The target is a DUF1330 domain-containing protein from Acidimicrobiales.

Target sequence: MSVYMMISYDVSDPEGFAAYNPGSLKEIFATVTKHGGAIVGAGPTDAVTGTPAQTCVCLTFPDADAARAWLDDDEYAPLKAIRYGSTTNITEYIVPAL

Starting nanobody, numbered sequentially along the chain: QVQLVESGGGLVQAGDSLRLSCAASGRSSSVYVDGWFRQALGKEREFVAVINRGGDFTYYTDSVKGRFTISRDNAKNTVYLQMNSLKPEDTAVYYCARLDYGRTPSGGYYEAETYWGQGTQVTVSS

Co-folded model of the target and the binder:
């Protein structure tokens, strides 16, 4: 059953983050594709209610196991480290696709 | 709004150098990074280099490290890409970009607007 993975964050270090986005987008996309996924939305949030993080990326994967395998992928790990080291207020969660 | 205008492209031979310029005008946030991207015919746009506002942080894609240098002159509000030891594989339309960041209420940043120039053609013949 397909899933969405939602990744939201605030950028705490724009200079360091630039090495991730845009510096490593090609590599990041390749790791997502490796696990059967795709990026289907990305950008600043437009808060309707509440105070969400200011950026959200929405990905799809063929199932929850694939989404988790991507997040733990050895090739993604150094890229993930850049993201985690340059962002705060991080949430990452999975929602079943209808 | 930010406007970006590239210049300095042209036809050169392999081994030659070129210097691209990107003149910025308009109003930005206080926090942004500037970069160069390129798009070869039939390929997706790819990252080349990025520089912060202060000029003390730079980052390059692997294929250009040691050959290309990004720099800036804040008095002229201009970003440069010095391209040395050019190869036919460097043939592309080169775009400059500005990645603006907004502030969050908590004091962090979010990715706001990306501004793009119209591009300048670089052609490297063998």
């Amino acid at each position: 059953m397909s899933v969405y993975m939602m990744i939201s964050y605030d950028v705490s270090d724009p200079e360091g983050f630039a090495a991730y986005n845009p510096g490593s987008l090609k590599e990041i996309f390749a790791t997502v594709t490796k696990h059967g996924g795709a990026i289907v939305g990305a950008g600043p949030t437009d808060a309707v209610t509440g105070t969400p993080a200011q950026t959200c990326v929405c990905l799809t994967f063929p199932d929850a196991d694939a989404a988790r395998a991507w997040l733990d992928d050895d090739e993604y790990a150094p890229l993930k480290a850049i993201r985690y080291g340059s962002t705060t207020n991080i949430t990452e969660y999975i929602v079943p696709a209808l | 709004q930010v406007q970006l205008v590239e210049s300095g492209g042209g036809l050169v031979q392999a081994g030659d150098s070129l210097r691209l310029s990107c003149a910025a005008s308009g109003r930005s946030s206080s926090v942004y990074v500037d970069g160069w991207f390129r798009q070869a015919l039939g390929k997706e746009r790819e990252f080349v280099a990025v520089i912060n506002r202060g000029g003390d942080f730079t980052y390059y894609t692997d294929s250009v490290k040691g050959r290309f240098t990004i720099s800036r002159d804040n008095a002229k509000n201009t970003v440069y890409l010095q391209m040395n030891s050019l190869k036919p594989e460097d043939t592309a339309v080169y775009y400059c970009a500005r990645l603006d960041y907004g502030r969050t209420p908590s004091g962090g940043y979010y990715e706001a607007e990306t501004y793009w120039g119209q591009g300048t053609q670089v052609t490297v013949s063998s």

All structures here are computed rather than measured, so read every effect on binding as a prediction.

## Variant 1: Tyr109Asp

Tyr109Asp, in CDR3, is predicted to be deleterious. In the starting design, which is our first reference, Tyr109 forms a backbone-to-backbone hydrogen bond with the target's Val11 and lies against Val11, Ser12 and Pro14. The mutant cannot be placed reliably on the target. Aspartate keeps the backbone atoms, but a short, charged side chain probably cannot replace the ring's nonpolar contact.

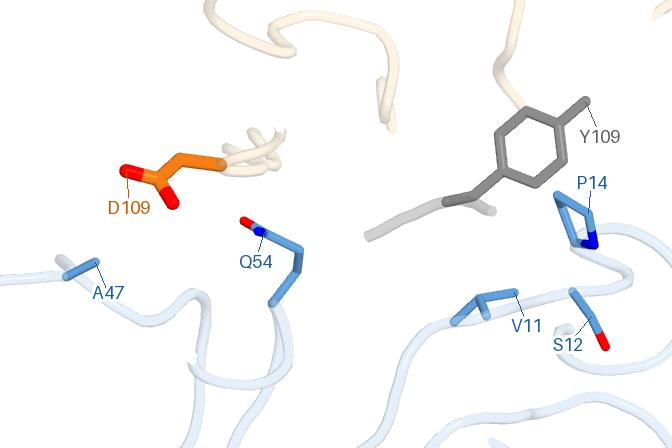
Tyr109Asp overlaid on the reference pose near target Val11, Ser12 and Pro14, with the old side chain gray, the new one orange and target residues blue. Throughout, dashed lines are the polar contacts of just the one model drawn; some don't hold up in repeat predictions, and the text doesn't count them.

## Variant 2: Arg53Trp + Gly102Arg + Ser106Arg

Together, Arg53Trp + Gly102Arg + Ser106Arg are predicted to be strongly beneficial, and this variant becomes the reference. In CDR3, Ser106 only grazes the target's Asp10, whereas the longer, positive Arg106 forms a salt bridge with it and hydrogen bonds to the target backbone at Thr51 and Pro52. The binder's Tyr59 also gains a hydrogen bond to target Ser24.

Positions 53 (CDR2) and 102 (CDR3) make no consistent contact before or after. Arg106 is therefore the most plausible source of the gain, although no variant isolates it.

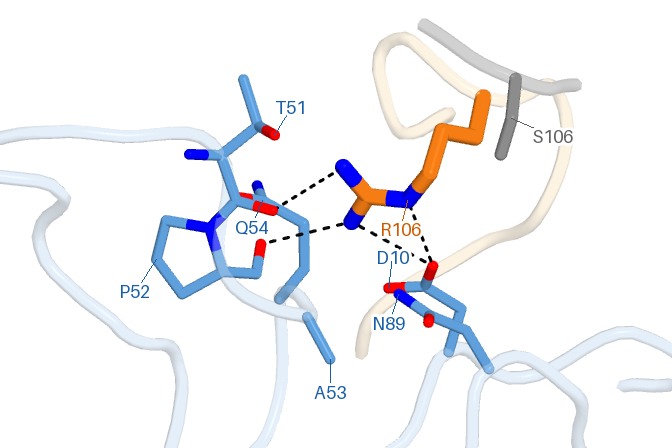
Ser106Arg with target Asp10, Thr51 and Pro52.

## Variant 3: Leu99Gln

Leu99Gln is predicted to be strongly deleterious. Leu99 in CDR3 rests on the target's Pro22, as do the nanobody's framework residues Phe37 and Phe47. With glutamine, the model finds no convincing binding mode. A proline ring offers no hydrogen-bonding partner, so a polar amide is probably a poor fit in this greasy cluster.

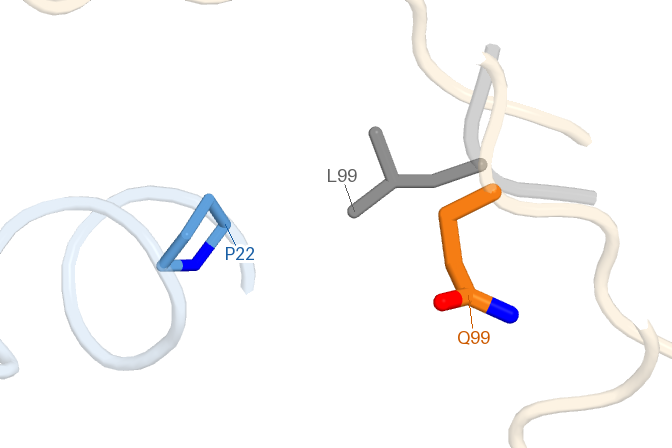
Leu99Gln beside target Pro22.

## Variant 4: Tyr109Leu

For Tyr109Leu, the prediction is strongly deleterious. The reference tyrosine covers the target's Val11 and Pro14 while its backbone pairs with Val11, and the leucine variant has no dependable placement. Taken with the aspartate result, this suggests that hydrophobicity alone is insufficient and that the broad, flat ring matters.

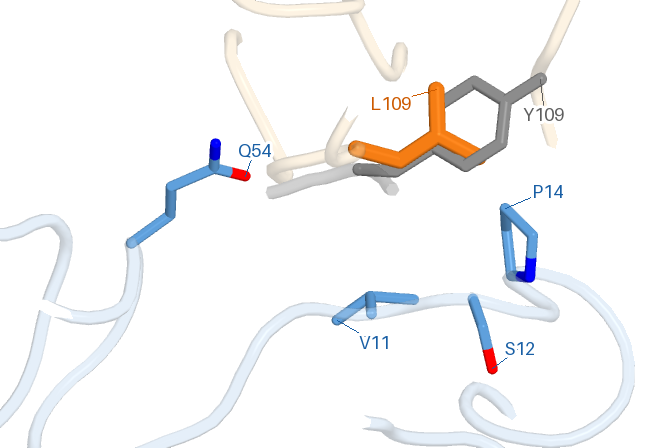
Tyr109Leu near target Val11 and Pro14.

## Variant 5: Glu111Ile

Glu111Ile is predicted to be strongly beneficial and is carried forward. In the reference, this CDR3 glutamate sits against the target's Phe17. Isoleucine makes only light contact with target Phe17, Asn21 and Pro44, so tighter packing hardly explains the gain. More likely, it helps to remove a charge that is costly to bury beside an aromatic ring. An unfavorable approach between binder Asp62 and target Glu27 also disappears.

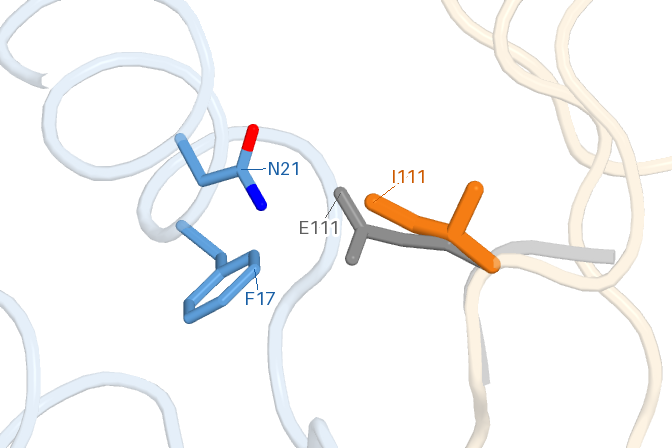
Glu111Ile with target Phe17 and Asn21.

## Variant 6: Tyr110Arg

Tyr110Arg comes out as strongly deleterious in the prediction. Tyr110 in CDR3 lies against the target's Pro44, on a strand, and Gln54, in a loop. With arginine, the complex can no longer be modeled with confidence. Neither target residue offers a countercharge, and a flexible side chain presumably supports them less well than a ring.

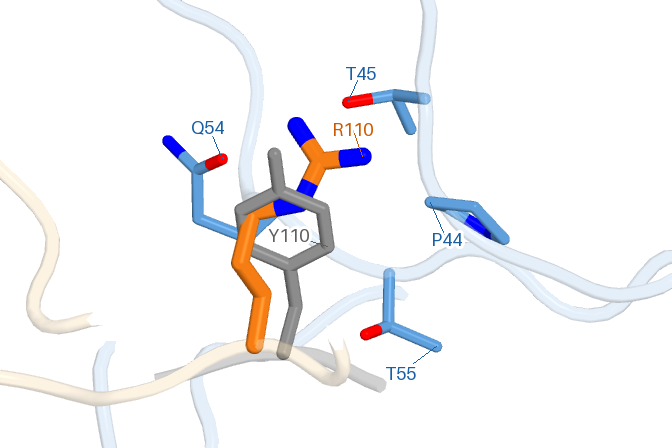
Tyr110Arg near target Pro44 and Gln54.

## Variant 7: Phe57Leu

Phe57Leu is predicted to be neutral, so the reference keeps Phe57. Both side chains at this CDR2 position lean on the target's Glu15, and neighboring contacts reshuffle with no net benefit. An aromatic ring appears to be optional here.

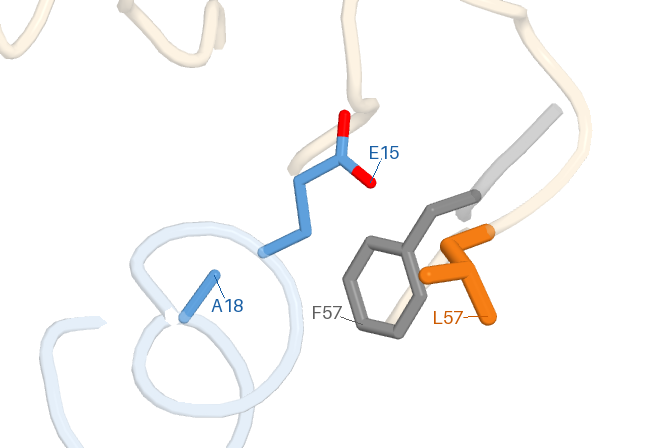
Phe57Leu with target Glu15 and Ala18.

## Variant 8: Phe57Trp

With Phe57Trp, the predicted effect is neutral, and the mutation is not retained. The larger indole keeps the contact with target Glu15 and extends along the helix to Ala18 and Ala19. There is evidently room for it, but covering more surface does not automatically improve a design.

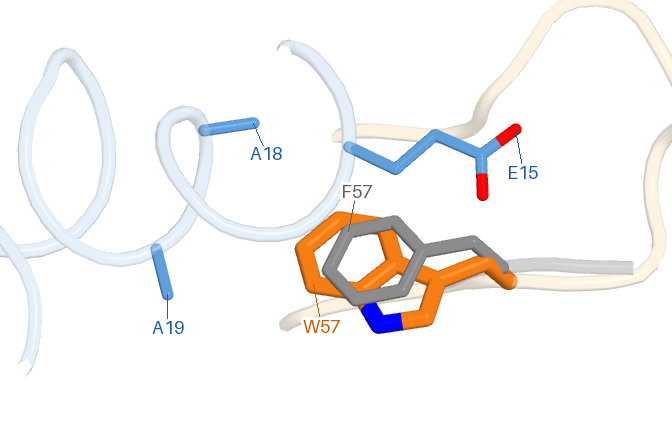
Phe57Trp with target Glu15, Ala18 and Ala19.

## Variant 9: Phe57Met + Tyr59Val + Tyr101Trp

The combination Phe57Met + Tyr59Val + Tyr101Trp is predicted to be strongly deleterious. Each new residue keeps its predecessor's target partners: Met57 touches Glu15, Val59 in CDR2 touches Ala19 and Gly23, and Trp101 in CDR3 touches Val11 and Pro14 while adding Phe17.

Elsewhere, binder Val50 loses target Ala18, and binder Thr104 loses target Asp10. The smaller residue at 59 or the bulkier one at 101 could be disturbing the fit, but these mutations cannot be judged separately.

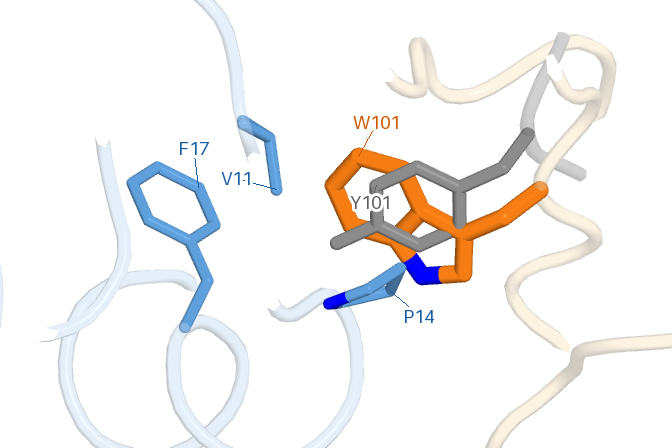
Tyr101Trp with target Val11, Pro14 and Phe17.

## Variant 10: Tyr101Phe

Tyr101Phe is predicted to be deleterious, even though it removes only a hydroxyl. Tyrosine spans the target's Val11 and Pro14, while phenylalanine keeps Pro14 and trades Val11 for Phe17. No hydrogen bond to the target is seen for the hydroxyl, so it may instead provide reach or help position the ring.

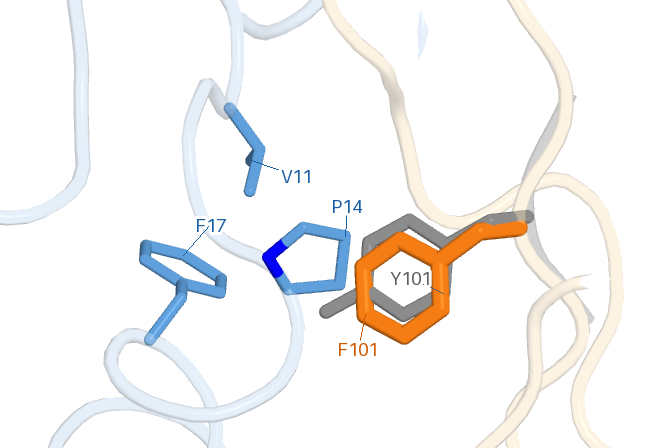
Tyr101Phe with target Val11, Pro14 and Phe17.

## Variant 11: Asn52Ser

Asn52Ser is predicted to be beneficial, making this the new reference. Like asparagine, serine at this CDR2 position hydrogen bonds to the target's Glu15, and it now also fits snugly against that residue. Nearby, binder Val50 gains contact with target Pro22, Trp53 with Glu15, and Phe57 with Ala18. The shorter donor seems to let CDR2 settle closer to the helix.

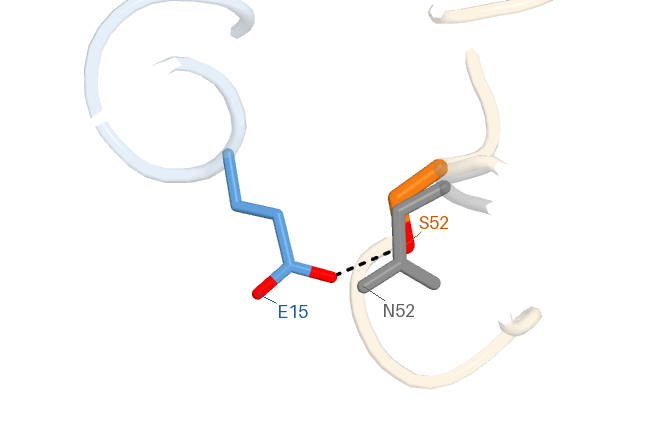
Asn52Ser beside target Glu15.

## Variant 12: Ser52His

The model predicts Ser52His to be strongly deleterious. Histidine still touches the target's Glu15 but loses serine's hydrogen bond. The newly gained contacts of binder Trp53 with Glu15 and binder Phe57 with target Ala18 go too. This fits a tight site that favors a small donor, where an imidazole ring pushes the loop away.

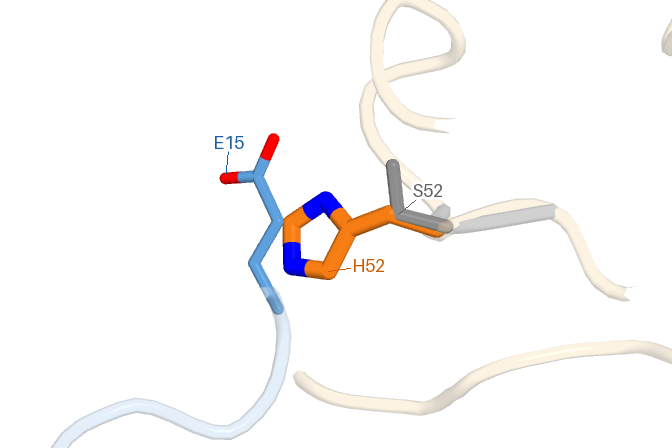
Ser52His beside target Glu15.

## Variant 13: Ile111Val

Ile111Val is predicted to be neutral, and isoleucine stays. Of the light contacts with target Phe17, Asn21 and Pro44, valine keeps only the last, while binder Leu99 picks up Asn21. That tolerance supports the idea that losing the glutamate matters more than the exact shape of its nonpolar replacement.

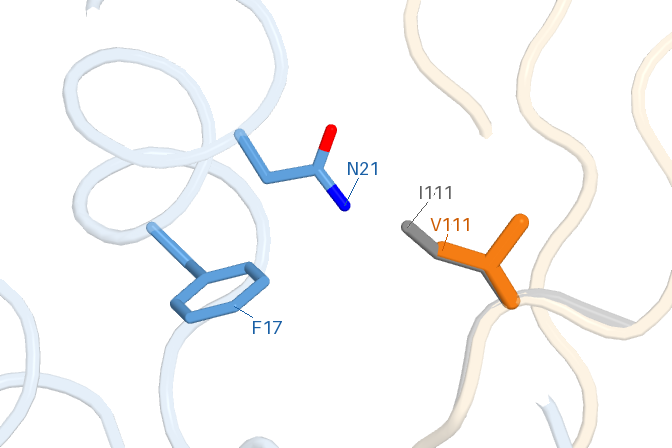
Ile111Val with target Phe17 and Asn21.

## Variant 14: Phe57Arg

The predicted effect of Phe57Arg is deleterious. Arginine forms a salt bridge with the target's Asp13 and still touches Glu15, but gives up phenylalanine's contact with Ala18. The binder also loses the hydrogen bond from Ser52 to Glu15 and the contact of Tyr59 with target Gly23. The new ion pair apparently fails to repay that disruption.

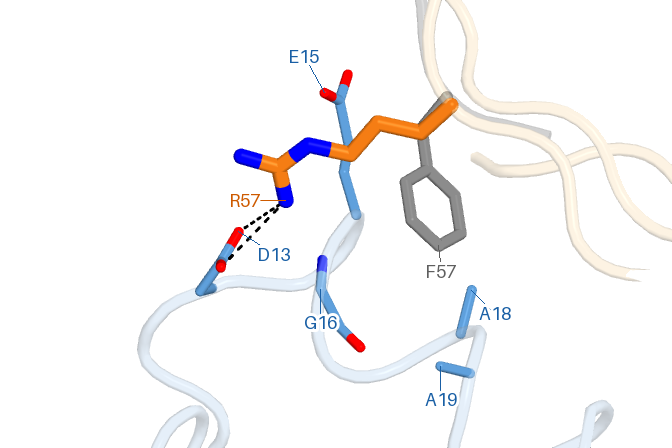
Phe57Arg with target Asp13, Glu15 and Ala18.

## Variant 15: Val50Arg

Val50Arg is predicted to be strongly deleterious. Val50 in CDR2 nestles against the target's Ala18 and Pro22, and the arginine variant yields no trustworthy complex. A long, charged side chain probably finds neither space nor a partner on this nonpolar part of the helical surface.

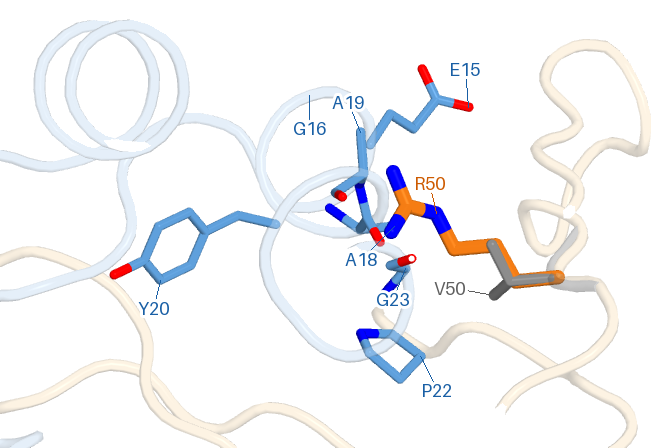
Val50Arg overlaid on the reference pose near target Ala18 and Pro22.

## Variant 16: Tyr110Met

Tyr110Met has a strongly deleterious predicted effect. Methionine reaches the same target residues as tyrosine, Pro44 and Gln54, so its own contacts do not explain the drop. Elsewhere, binder Val50, Phe57 and Thr104 lose target Pro22, Ala18 and Asp10, respectively. Since arginine also fares badly here, the rigid ring may help set the orientation of the whole nanobody.

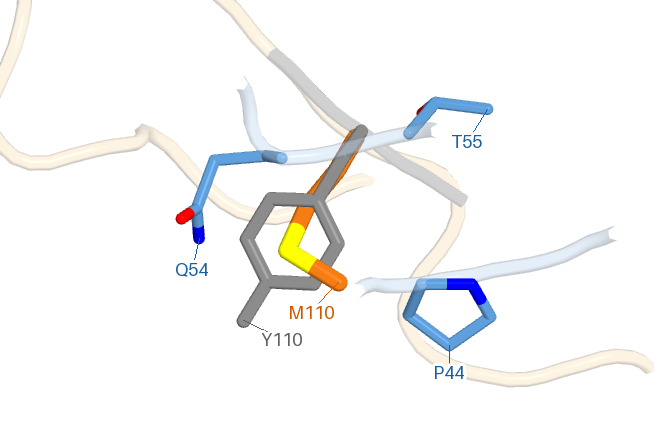
Tyr110Met with target Pro44 and Gln54.

## Variant 17: Thr104Tyr

Thr104Tyr is predicted to be deleterious. In CDR3, threonine touches both Asp10 and Gln54 of the target, whereas tyrosine keeps only Gln54. The backbones of binder Gly107 and Tyr109 gain hydrogen bonds to Gln54, but binder Pro105 loses contact with it. The bulky ring seems to rearrange the loop at a cost those bonds do not cover.

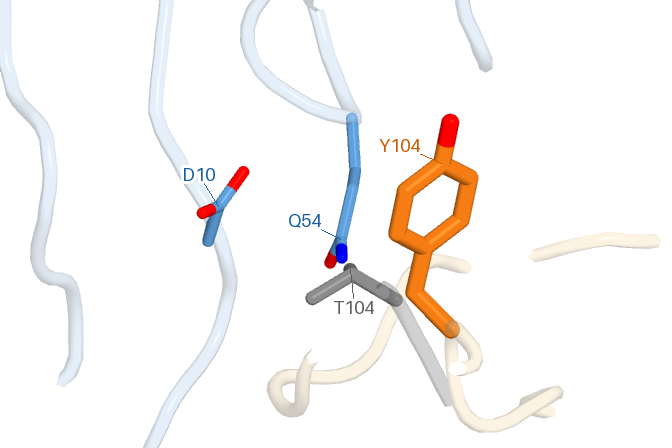
Thr104Tyr with target Asp10 and Gln54.

## Variant 18: Tyr101Ile

For Tyr101Ile, the predicted outcome is strongly deleterious. Isoleucine keeps the target's Pro14 but not Val11, and binder Val50 loses both target Ala18 and Pro22. Phenylalanine also gives up Val11, so tyrosine's ability to bridge strand and helix looks important, and the heavier penalty here suggests that the ring itself contributes.

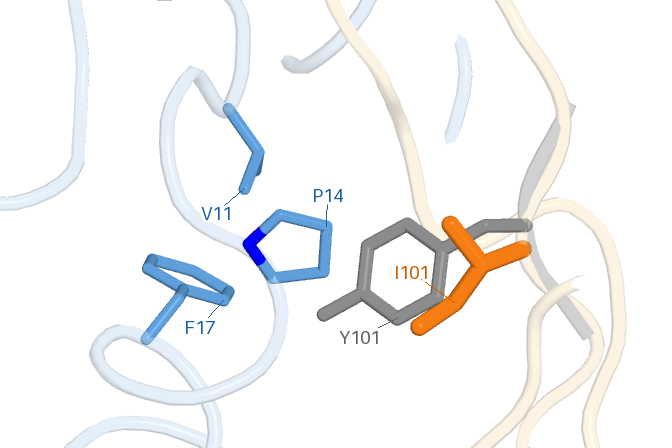
Tyr101Ile with target Val11, Pro14 and Phe17.

## Variant 19: Asp56Asn

Asp56Asn is predicted to be neutral and is not kept. Either residue at this CDR2 position only brushes the target's Glu15. Removing a negative charge near a glutamate might be expected to help, but the contact is probably too peripheral to matter.

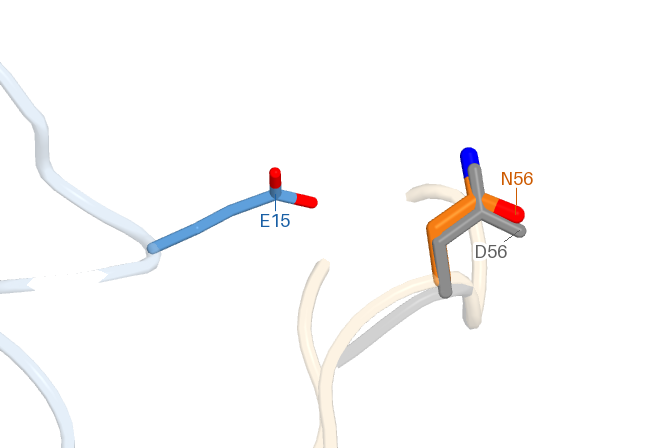
Asp56Asn near target Glu15.

## What the target wants

The best design is variant 11, carrying Asn52Ser + Arg53Trp + Gly102Arg + Ser106Arg + Glu111Ile. It has a confidently modeled interface and is predicted to be a large improvement on the starting nanobody.

Final sequence: QVQLVESGGGLVQAGDSLRLSCAASGRSSSVYVDGWFRQALGKEREFVAVISWGGDFTYYTDSVKGRFTISRDNAKNTVYLQMNSLKPEDTAVYYCARLDYRRTPRGGYYIAETYWGQGTQVTVSS

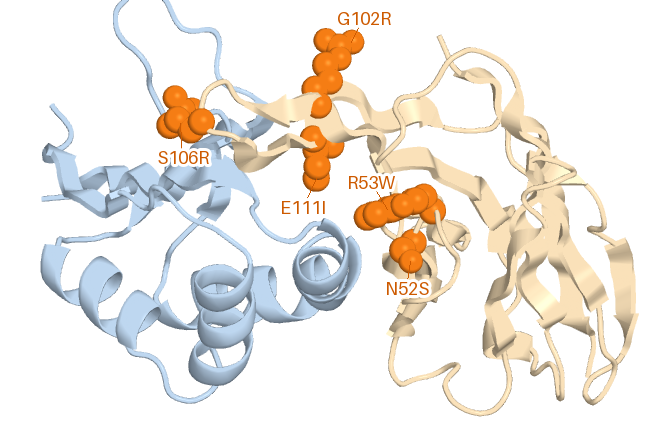
The final complex, with the target pale blue, the binder pale orange and side chains that differ from the start shown as orange spheres.

The predictions favor three CDR3 tyrosines: Tyr101 and Tyr109 over the target's Val11 and Pro14, with the Tyr109 backbone bonded to Val11, and Tyr110 against target Pro44 and Gln54. Every variant that replaces one of them fares worse. Around target Ala18 and Pro22, the models prefer nonpolar side chains, with binder Val50 and Leu99 alongside the untested framework residues Phe37 and Phe47.

Polar contacts appear to need the right length. A small donor, Ser52, suits target Glu15, while the long Arg106 reaches target Asp10 and the neighboring loop backbone, though its benefit is seen only in combination. The predictions also favor a compact residue at binder position 104 and isoleucine or valine at 111. Position 57 accepts several hydrophobic side chains, and 56 takes aspartate or asparagine.

The changes to avoid, according to these models, are charged or polar groups on the nonpolar patches, extra bulk at binder positions 52 and 104, and new salt bridges that come at the expense of an existing fit.